Q: The target is a dienelactone hydrolase domain-containing protein from Streptomyces.

Target sequence: MAFLGLSMGGHIAVRAATELSFELAAVFYPGWLLNSGFPLVGPVPPLETSERIAAGGAFVLGFRGELDHIIPAEEWQQAEQHLAKAEVPHELVSYPGARHGFACADRPEDYDPQAGADAWRRVYAALASHL

Starting binder: MTKLEKRIKKIARYQKKNAPSKLNPKSEEGKKVVEFLEKYKDAMASYSKKYGDPSAFALVLLKDGSSIGMAADGKISSD

Modelled complex:
């Protein structure tokens, strides 16, 4: 199985990788991966249990924009460190100048066509490799 | 149809073309995915509404070439 998630759907995709077996979790601008301050999605951040992702076997492909205020650079770096420590195969990509929602062409004020095209290209490549 | 919806359908068609059904019964794998998504549908809807993020989306591609999606309003659907 592959799980593709955008925004809150990206957060849910990471949680799914801790509970179910996927070949691929591809996530765009997923917030709150290491922050328990959002009560709607439970008290434990999904990457605090990254060993469950390793047990499930997912490759984690993640994208964020460097101008995304929901996902600070430090939190993205910590997310990579948790995945690496748990031995989860992963690739986390940051796009200079990109905002939250950069891959959605229906949101022209946030859309970054170069970052969006690169991210979608990587998703299609990952589908071909892992499925 | 939005451009996001068109891309999602393109990805679902790509998976269907290239994903042989092997080991997981369509109903059992799909039931587990739906059960999981049901736990988060209210959170998805509340978050997307609170932060004005109508582009939030989840798409699960199953091994049998079917797909299950959840839109920003928490509505779960399958192809």
């Amino acid at each position: 199985m592959a799980f593709l998630g955008l925004s809150m759907g990206g957060h849910i995709a990471v949680r799914a990788a801790t509970e179910l077996s996927f070949e691929l979790a591809a996530v765009f601008y997923p917030g709150w991966l290491l922050n328990s301050g959002f009560p709607l999605v439970g008290p434990v951040p999904p990457l605090e249990t990254s060993e469950r992702i390793a047990a499930g076997g997912a490759f984690v492909l993640g994208f964020r924009g460097e101008l995304d205020h929901i996902i600070p650079a430090e939190e993205w770096q910590q997310a990579e460190q948790h995945l690496a420590k748990a031995e989860v195969p992963h690739e986390l990509v940051s796009y200079p100048g990109a905002r939250h929602g950069f891959a959605c062409a229906d949101r022209p004020e946030d859309y970054d066509p170069q970052a969006g095209a690169d991210a979608w290209r990587r998703v299609y490549a990952a589908l071909a490799s892992h499925l | 149809m939005t451009k996001l919806e068109k891309r999602i359908k393109k990805i679902a068609r790509y998976q269907k073309k290239n994903a042989p059904s092997k080991l997981n019964p369509k109903s059992e794998e799909g039931k587990k995915v739906v059960e999981f998504l049901e736990k988060y549908k209210d959170a998805m809807a509340s978050y997307s509404k609170k932060y004005g993020d109508p582009s939030a989306f989840a798409l699960v591609l199953l091994k049998d070439g079917s797909s299950i999606g959840m839109a920003a309003d928490g509505k779960i659907s399958s192809d």

A: Every structure and effect described here comes from a model's prediction of the interface, not from measurement.

Q: What does the replacement L59->I do in the binder's first strand?

A: Predicted binding is about the same, so the starting design remains the baseline. Both residues touch target L4 and form a backbone hydrogen bond with it, which needs no particular side chain.

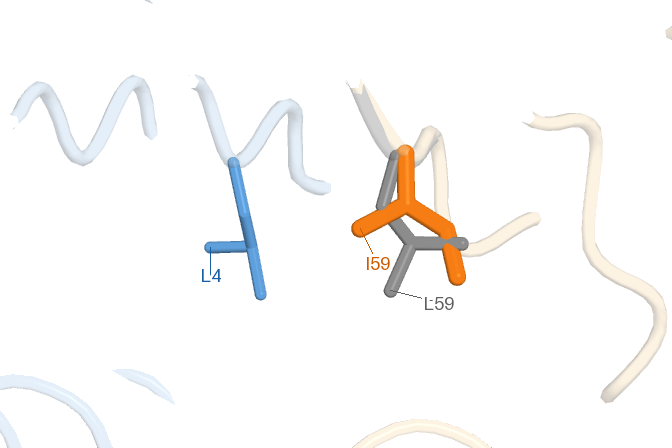
L59->I beside target L4, with the old side chain gray, the new one orange and target residues blue. In every panel, a dashed line is a polar contact in that particular model; some don't hold up in repeat predictions, and the text doesn't count them.

Q: And K63->N, in the loop after that strand?

A: Predicted affinity holds steady, and the baseline stays. A salt bridge to target E23 gives way to contact with target M1 and a hydrogen bond to its backbone, apparently an even trade.

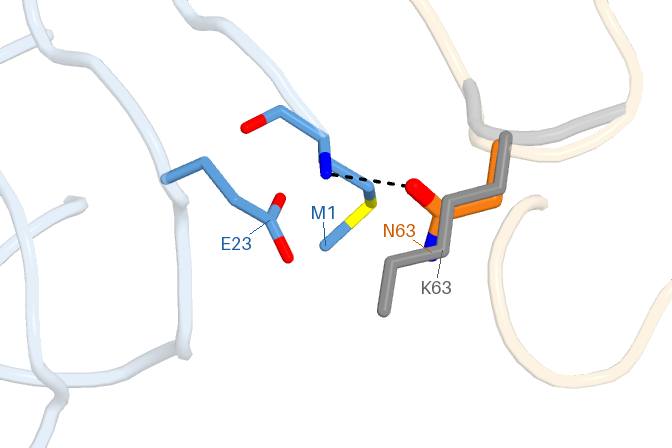
K63->N with target M1 and E23.

Q: What about G52->N in a loop, with A58->L, L59->I and L61->F in the first strand?

A: The modelled interaction gets stronger, and this design becomes the baseline. L58 keeps alanine's contact with target F3 and also reaches I12. F61 retains the backbone bond to target A2 and contact with L127, while its side chain meets L4 instead of A2. I59 behaves as before, and N52 has no steady partner. Elsewhere, binder Y47 gains a hydrogen bond to target H100. Fuller hydrophobic packing may help, but no single replacement can be credited.

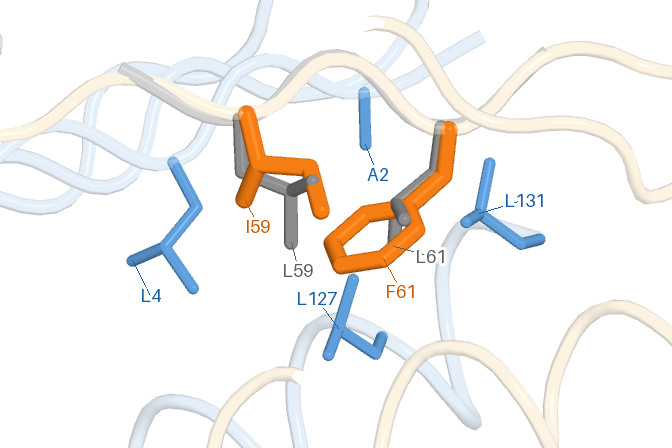
L61->F and L59->I with target A2, L4, L127 and L131.

Q: How does I59->V in that strand compare?

A: Predicted binding barely moves, and isoleucine stays. The smaller valine keeps the backbone bond and contact with target L4, although binder F61 loses touch with target L127.

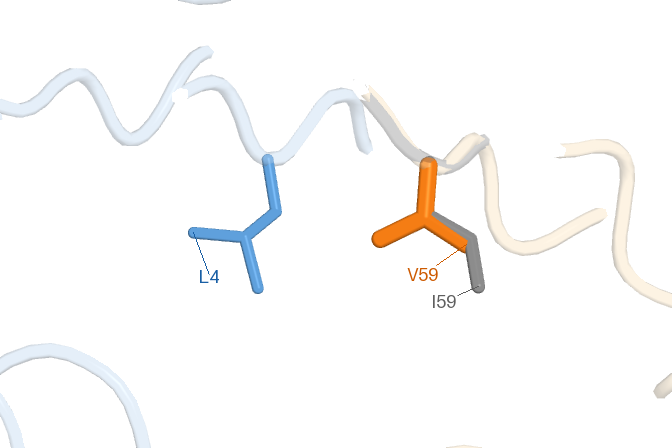
I59->V beside target L4.

Q: Suppose I59->V comes with R7->Q in the first helix, and E29->N and M44->F in the second?

A: Predicted affinity falls, so the baseline stands. Q7 still touches target W120 but lacks arginine's hydrogen bond to Y124. N29, F44 and V59 keep their partners, with F44 against target M8, G9 and I12. Binder Y47, however, loses target W32 and its bond to H100. The rigid phenylalanine might displace it, though the replacements' effects cannot be separated.

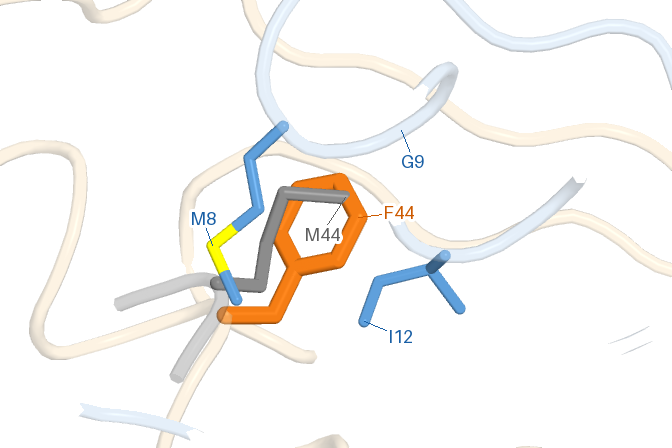
M44->F with target M8, G9 and I12.

Q: What comes of I8->V in the first helix, K39->N and Y47->L in the second, and L58->Q in the first strand?

A: This design is less likely to bind, by the model, and is set aside. V8 gains contact with target W120 and Y124, but N39 loses the salt bridge to E19. L47 keeps target M8 and F38 and adds L40, while giving up S7, W32 and the H100 hydrogen bond. Q58 bonds to the backbone of target G9, but leaves I12 and puts a polar group among hydrophobic residues. Any of these costs could contribute.

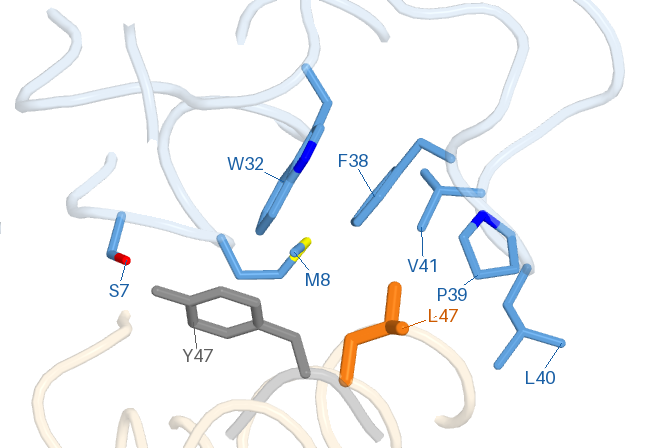
Y47->L with target residues including S7, M8, W32, F38 and L40.

Q: Does A43->V in the second helix matter?

A: Predicted affinity is essentially unchanged, and alanine stays. Valine keeps target L40 and adds M8, so there seems to be room for it but little reward.

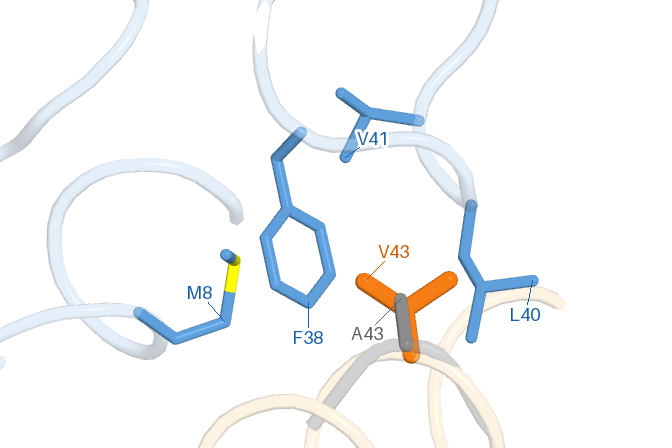
A43->V with target M8, F38, L40 and V41.

Q: What about I8->V in the first helix, Y40->I and A43->R in the second, and S55->D in a loop?

A: The modelled interaction gets weaker, leaving the baseline in place. V8 rests against target W120. I40 keeps target I12 but loses R15 and the hydrogen bond to E19, while R43 meets V41 instead of L40. D55 still touches target C104 and reaches R107, but brings its negative charge close to D106. Repulsion is one plausible cause, and the binder's first helix also loses its backbone bonds to D106.

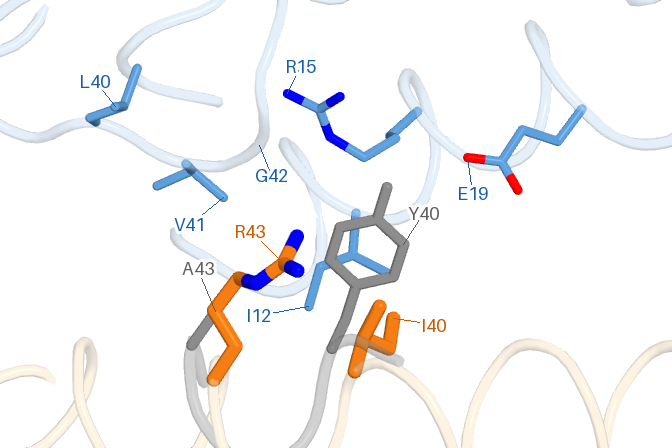
Y40->I and A43->R with target residues including I12, R15, E19, L40 and V41.

Q: And V33->A in the second helix?

A: Predicted binding stays level, so the baseline keeps valine. Alanine only grazes target M1, while binder E29 gains a hydrogen bond to M1's backbone, perhaps compensating.

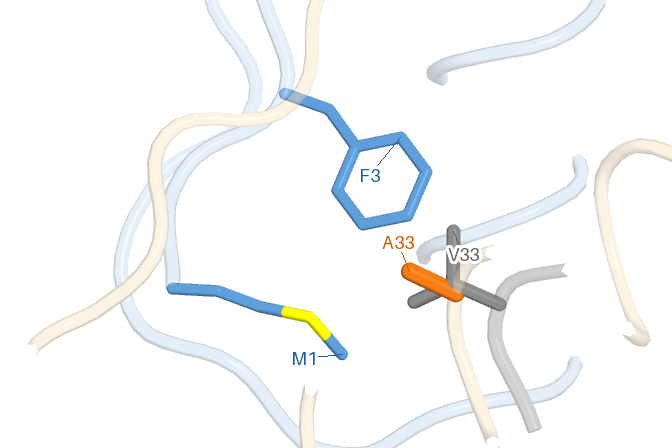
V33->A with target M1 and F3.

Q: How does Y40->L, further along that helix, fare?

A: It is about as likely to bind, by the model, and tyrosine stays. Leucine holds target I12 but drops R15 and the hydrogen bond to E19. Those contacts look dispensable, so their loss alone probably does not explain the weaker prediction for the design containing Y40->I.

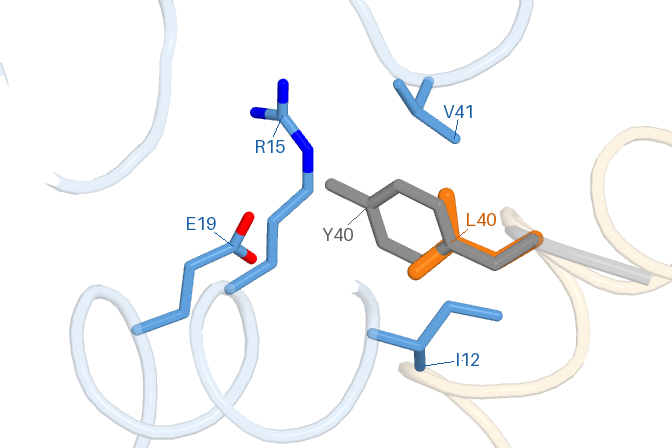
Y40->L with target I12, R15, E19 and V41.

Q: What does G65->D do in the second strand?

A: Predicted affinity rises, and this design becomes the baseline. Neither residue has a steady target contact. The binder's first helix changes partners: its L4 and I8 meet target Y124 and its R7 meets L131, while its K3 loses target A105 and D106. The effect seems indirect, and the contacts do not establish its cause.

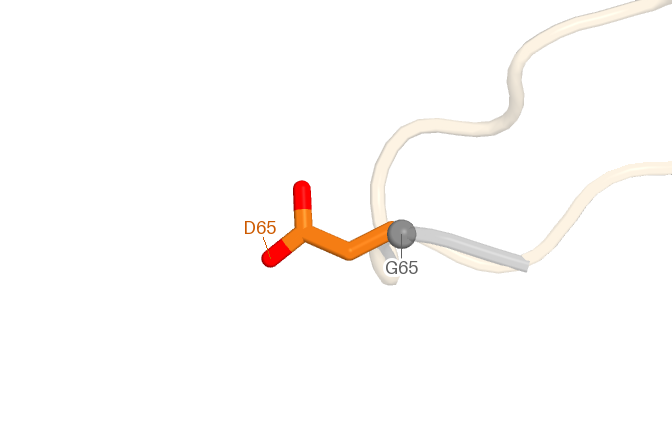
G65->D, with no target residue near enough to be drawn.

Q: And K32->R in the second helix?

A: The modelled interaction is much the same, so lysine stays. Arginine preserves the charge and only brushes target L20, suggesting that lysine's closer contact there counts for little.

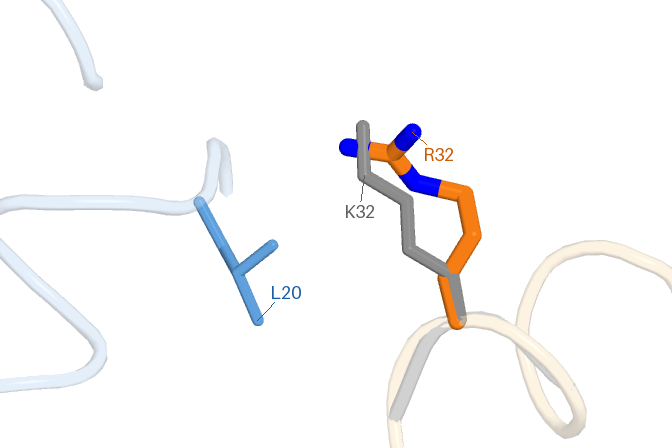
K32->R beside target L20.

Q: What happens with D42->W in the second helix, plus L58->V, I59->F and V60->L in the first strand?

A: Predicted binding is far weaker, and the baseline stands. D42 only skims target L40, and tryptophan finds no steady partner. V58 keeps target F3, G9 and I12 but loses A13. F59 retains the backbone bond to target L4, and L60 still meets M1 and F3. Binder K17 also loses a salt bridge to target D106. Resizing adjacent strand residues may spoil the fit, but these contact changes hardly explain so large a drop.

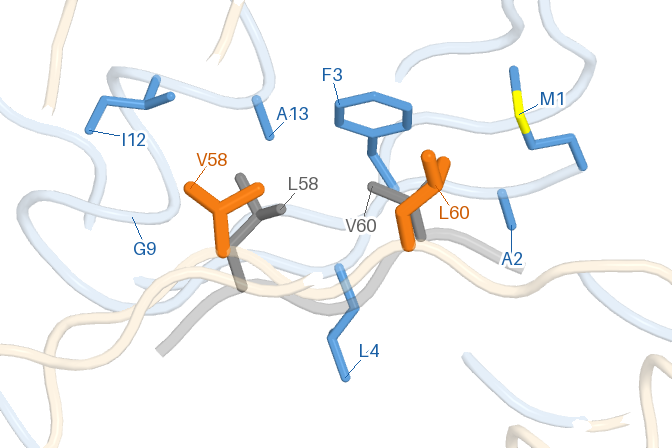
L58->V and V60->L with target residues including M1, F3, G9, I12 and A13.

Q: What does I59->V alone do on this baseline?

A: Predicted affinity shows no real change, and isoleucine stays. Both residues make the backbone bond to target L4, consistent with a role mainly in strand pairing.

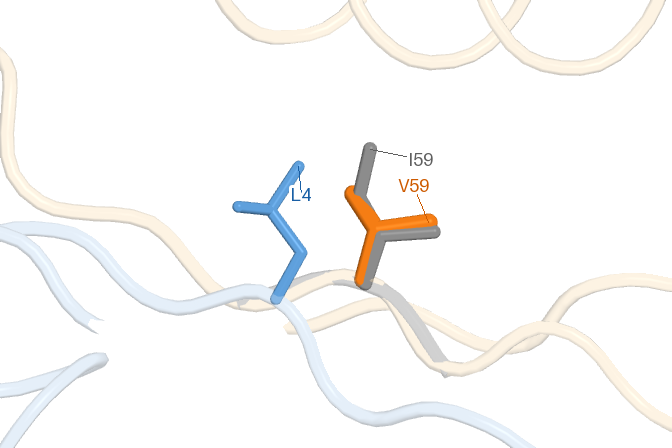
I59->V next to target L4.

Q: What about K39->S, Y40->M, Y47->N and Y51->F, all in the second helix?

A: Predicted affinity falls sharply, so none is carried forward. S39 loses the salt bridge to target E19, and M40 loses the hydrogen bond to it while keeping I12 and R15. N47 retains only target M8, giving up S7, W32, F38 and H100. F51 keeps target W32 but loses F38. Since Y40->L is tolerated, the lost aromatic packing and salt bridge are likelier causes, though neither is isolated.

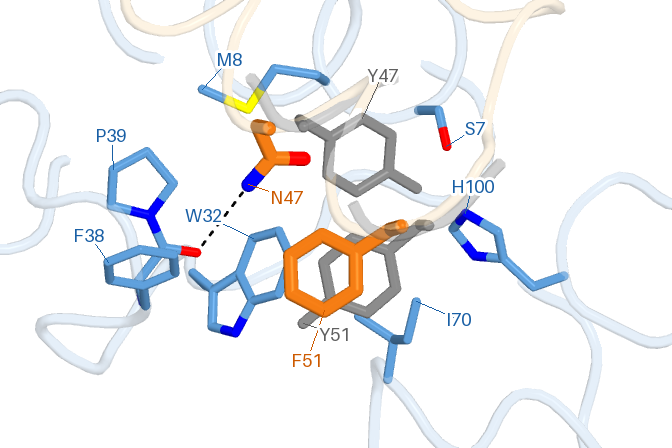
Y47->N and Y51->F with target residues including S7, M8, W32, F38 and H100.

Q: And N52->K, in the loop after that helix?

A: The modelled interaction gets much weaker, and asparagine stays. It lies at the fringe of target R107, whereas lysine has no steady contact. A positive charge near that arginine may be unfavorable, or the loop may need a backbone shape that glycine and asparagine adopt more easily. The contacts settle neither idea.

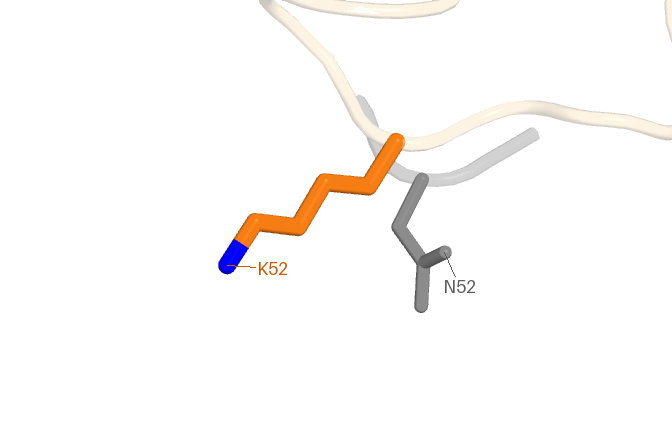
N52->K, with no target residue within drawing range.

Q: Which design is best overall?

A: The one carrying G52->N, A58->L, L59->I, L61->F and G65->D. Its predicted binding is far stronger than the starting design's, and the model is confident in its interface.

Final binder: MTKLEKRIKKIARYQKKNAPSKLNPKSEEGKKVVEFLEKYKDAMASYSKKYNDPSAFLIVFLKDDSSIGMAADGKISSD

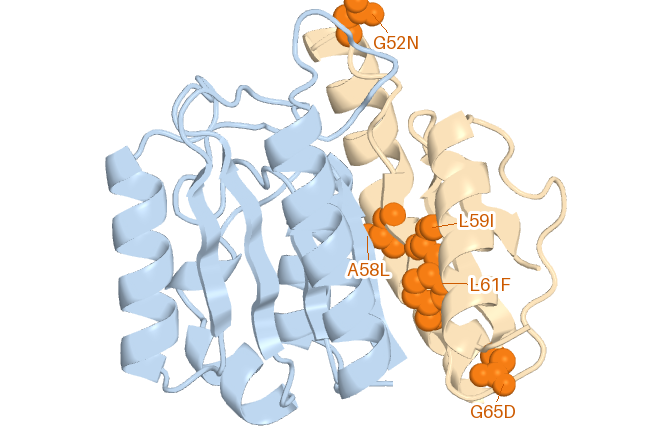
The final complex, with the target pale blue, the binder pale orange and side chains that differ from the start as orange spheres.

Q: What does this target want from a binder?

A: The predictions favor a strand whose backbone at positions 57, 59 and 61 pairs with target L6, L4 and A2. Leucine at 58 covers target F3 and I12, and phenylalanine at 61 meets L127, though their benefit appears only in a combined design. Leucine, isoleucine and valine all suit 59.

On the second helix, the favored design lays hydrophobic F36 and M44 around target I12, and aromatic Y47 and Y51 against W32 and F38. Binder Y47 also bonds to target H100, binder K39 pairs with target E19, and binder D53 with target R107. Positions 32, 33, 40, 43 and 63 tolerate the single replacements tried, while aspartate at 65 is favored without a steady contact.

The clearest thing to avoid is lysine at 52. On evidence from combined replacements only, the predictions also disfavor losing the ring at 47 or the charge at 39, a smaller or polar residue at 58, and an acid at 55 near target D106.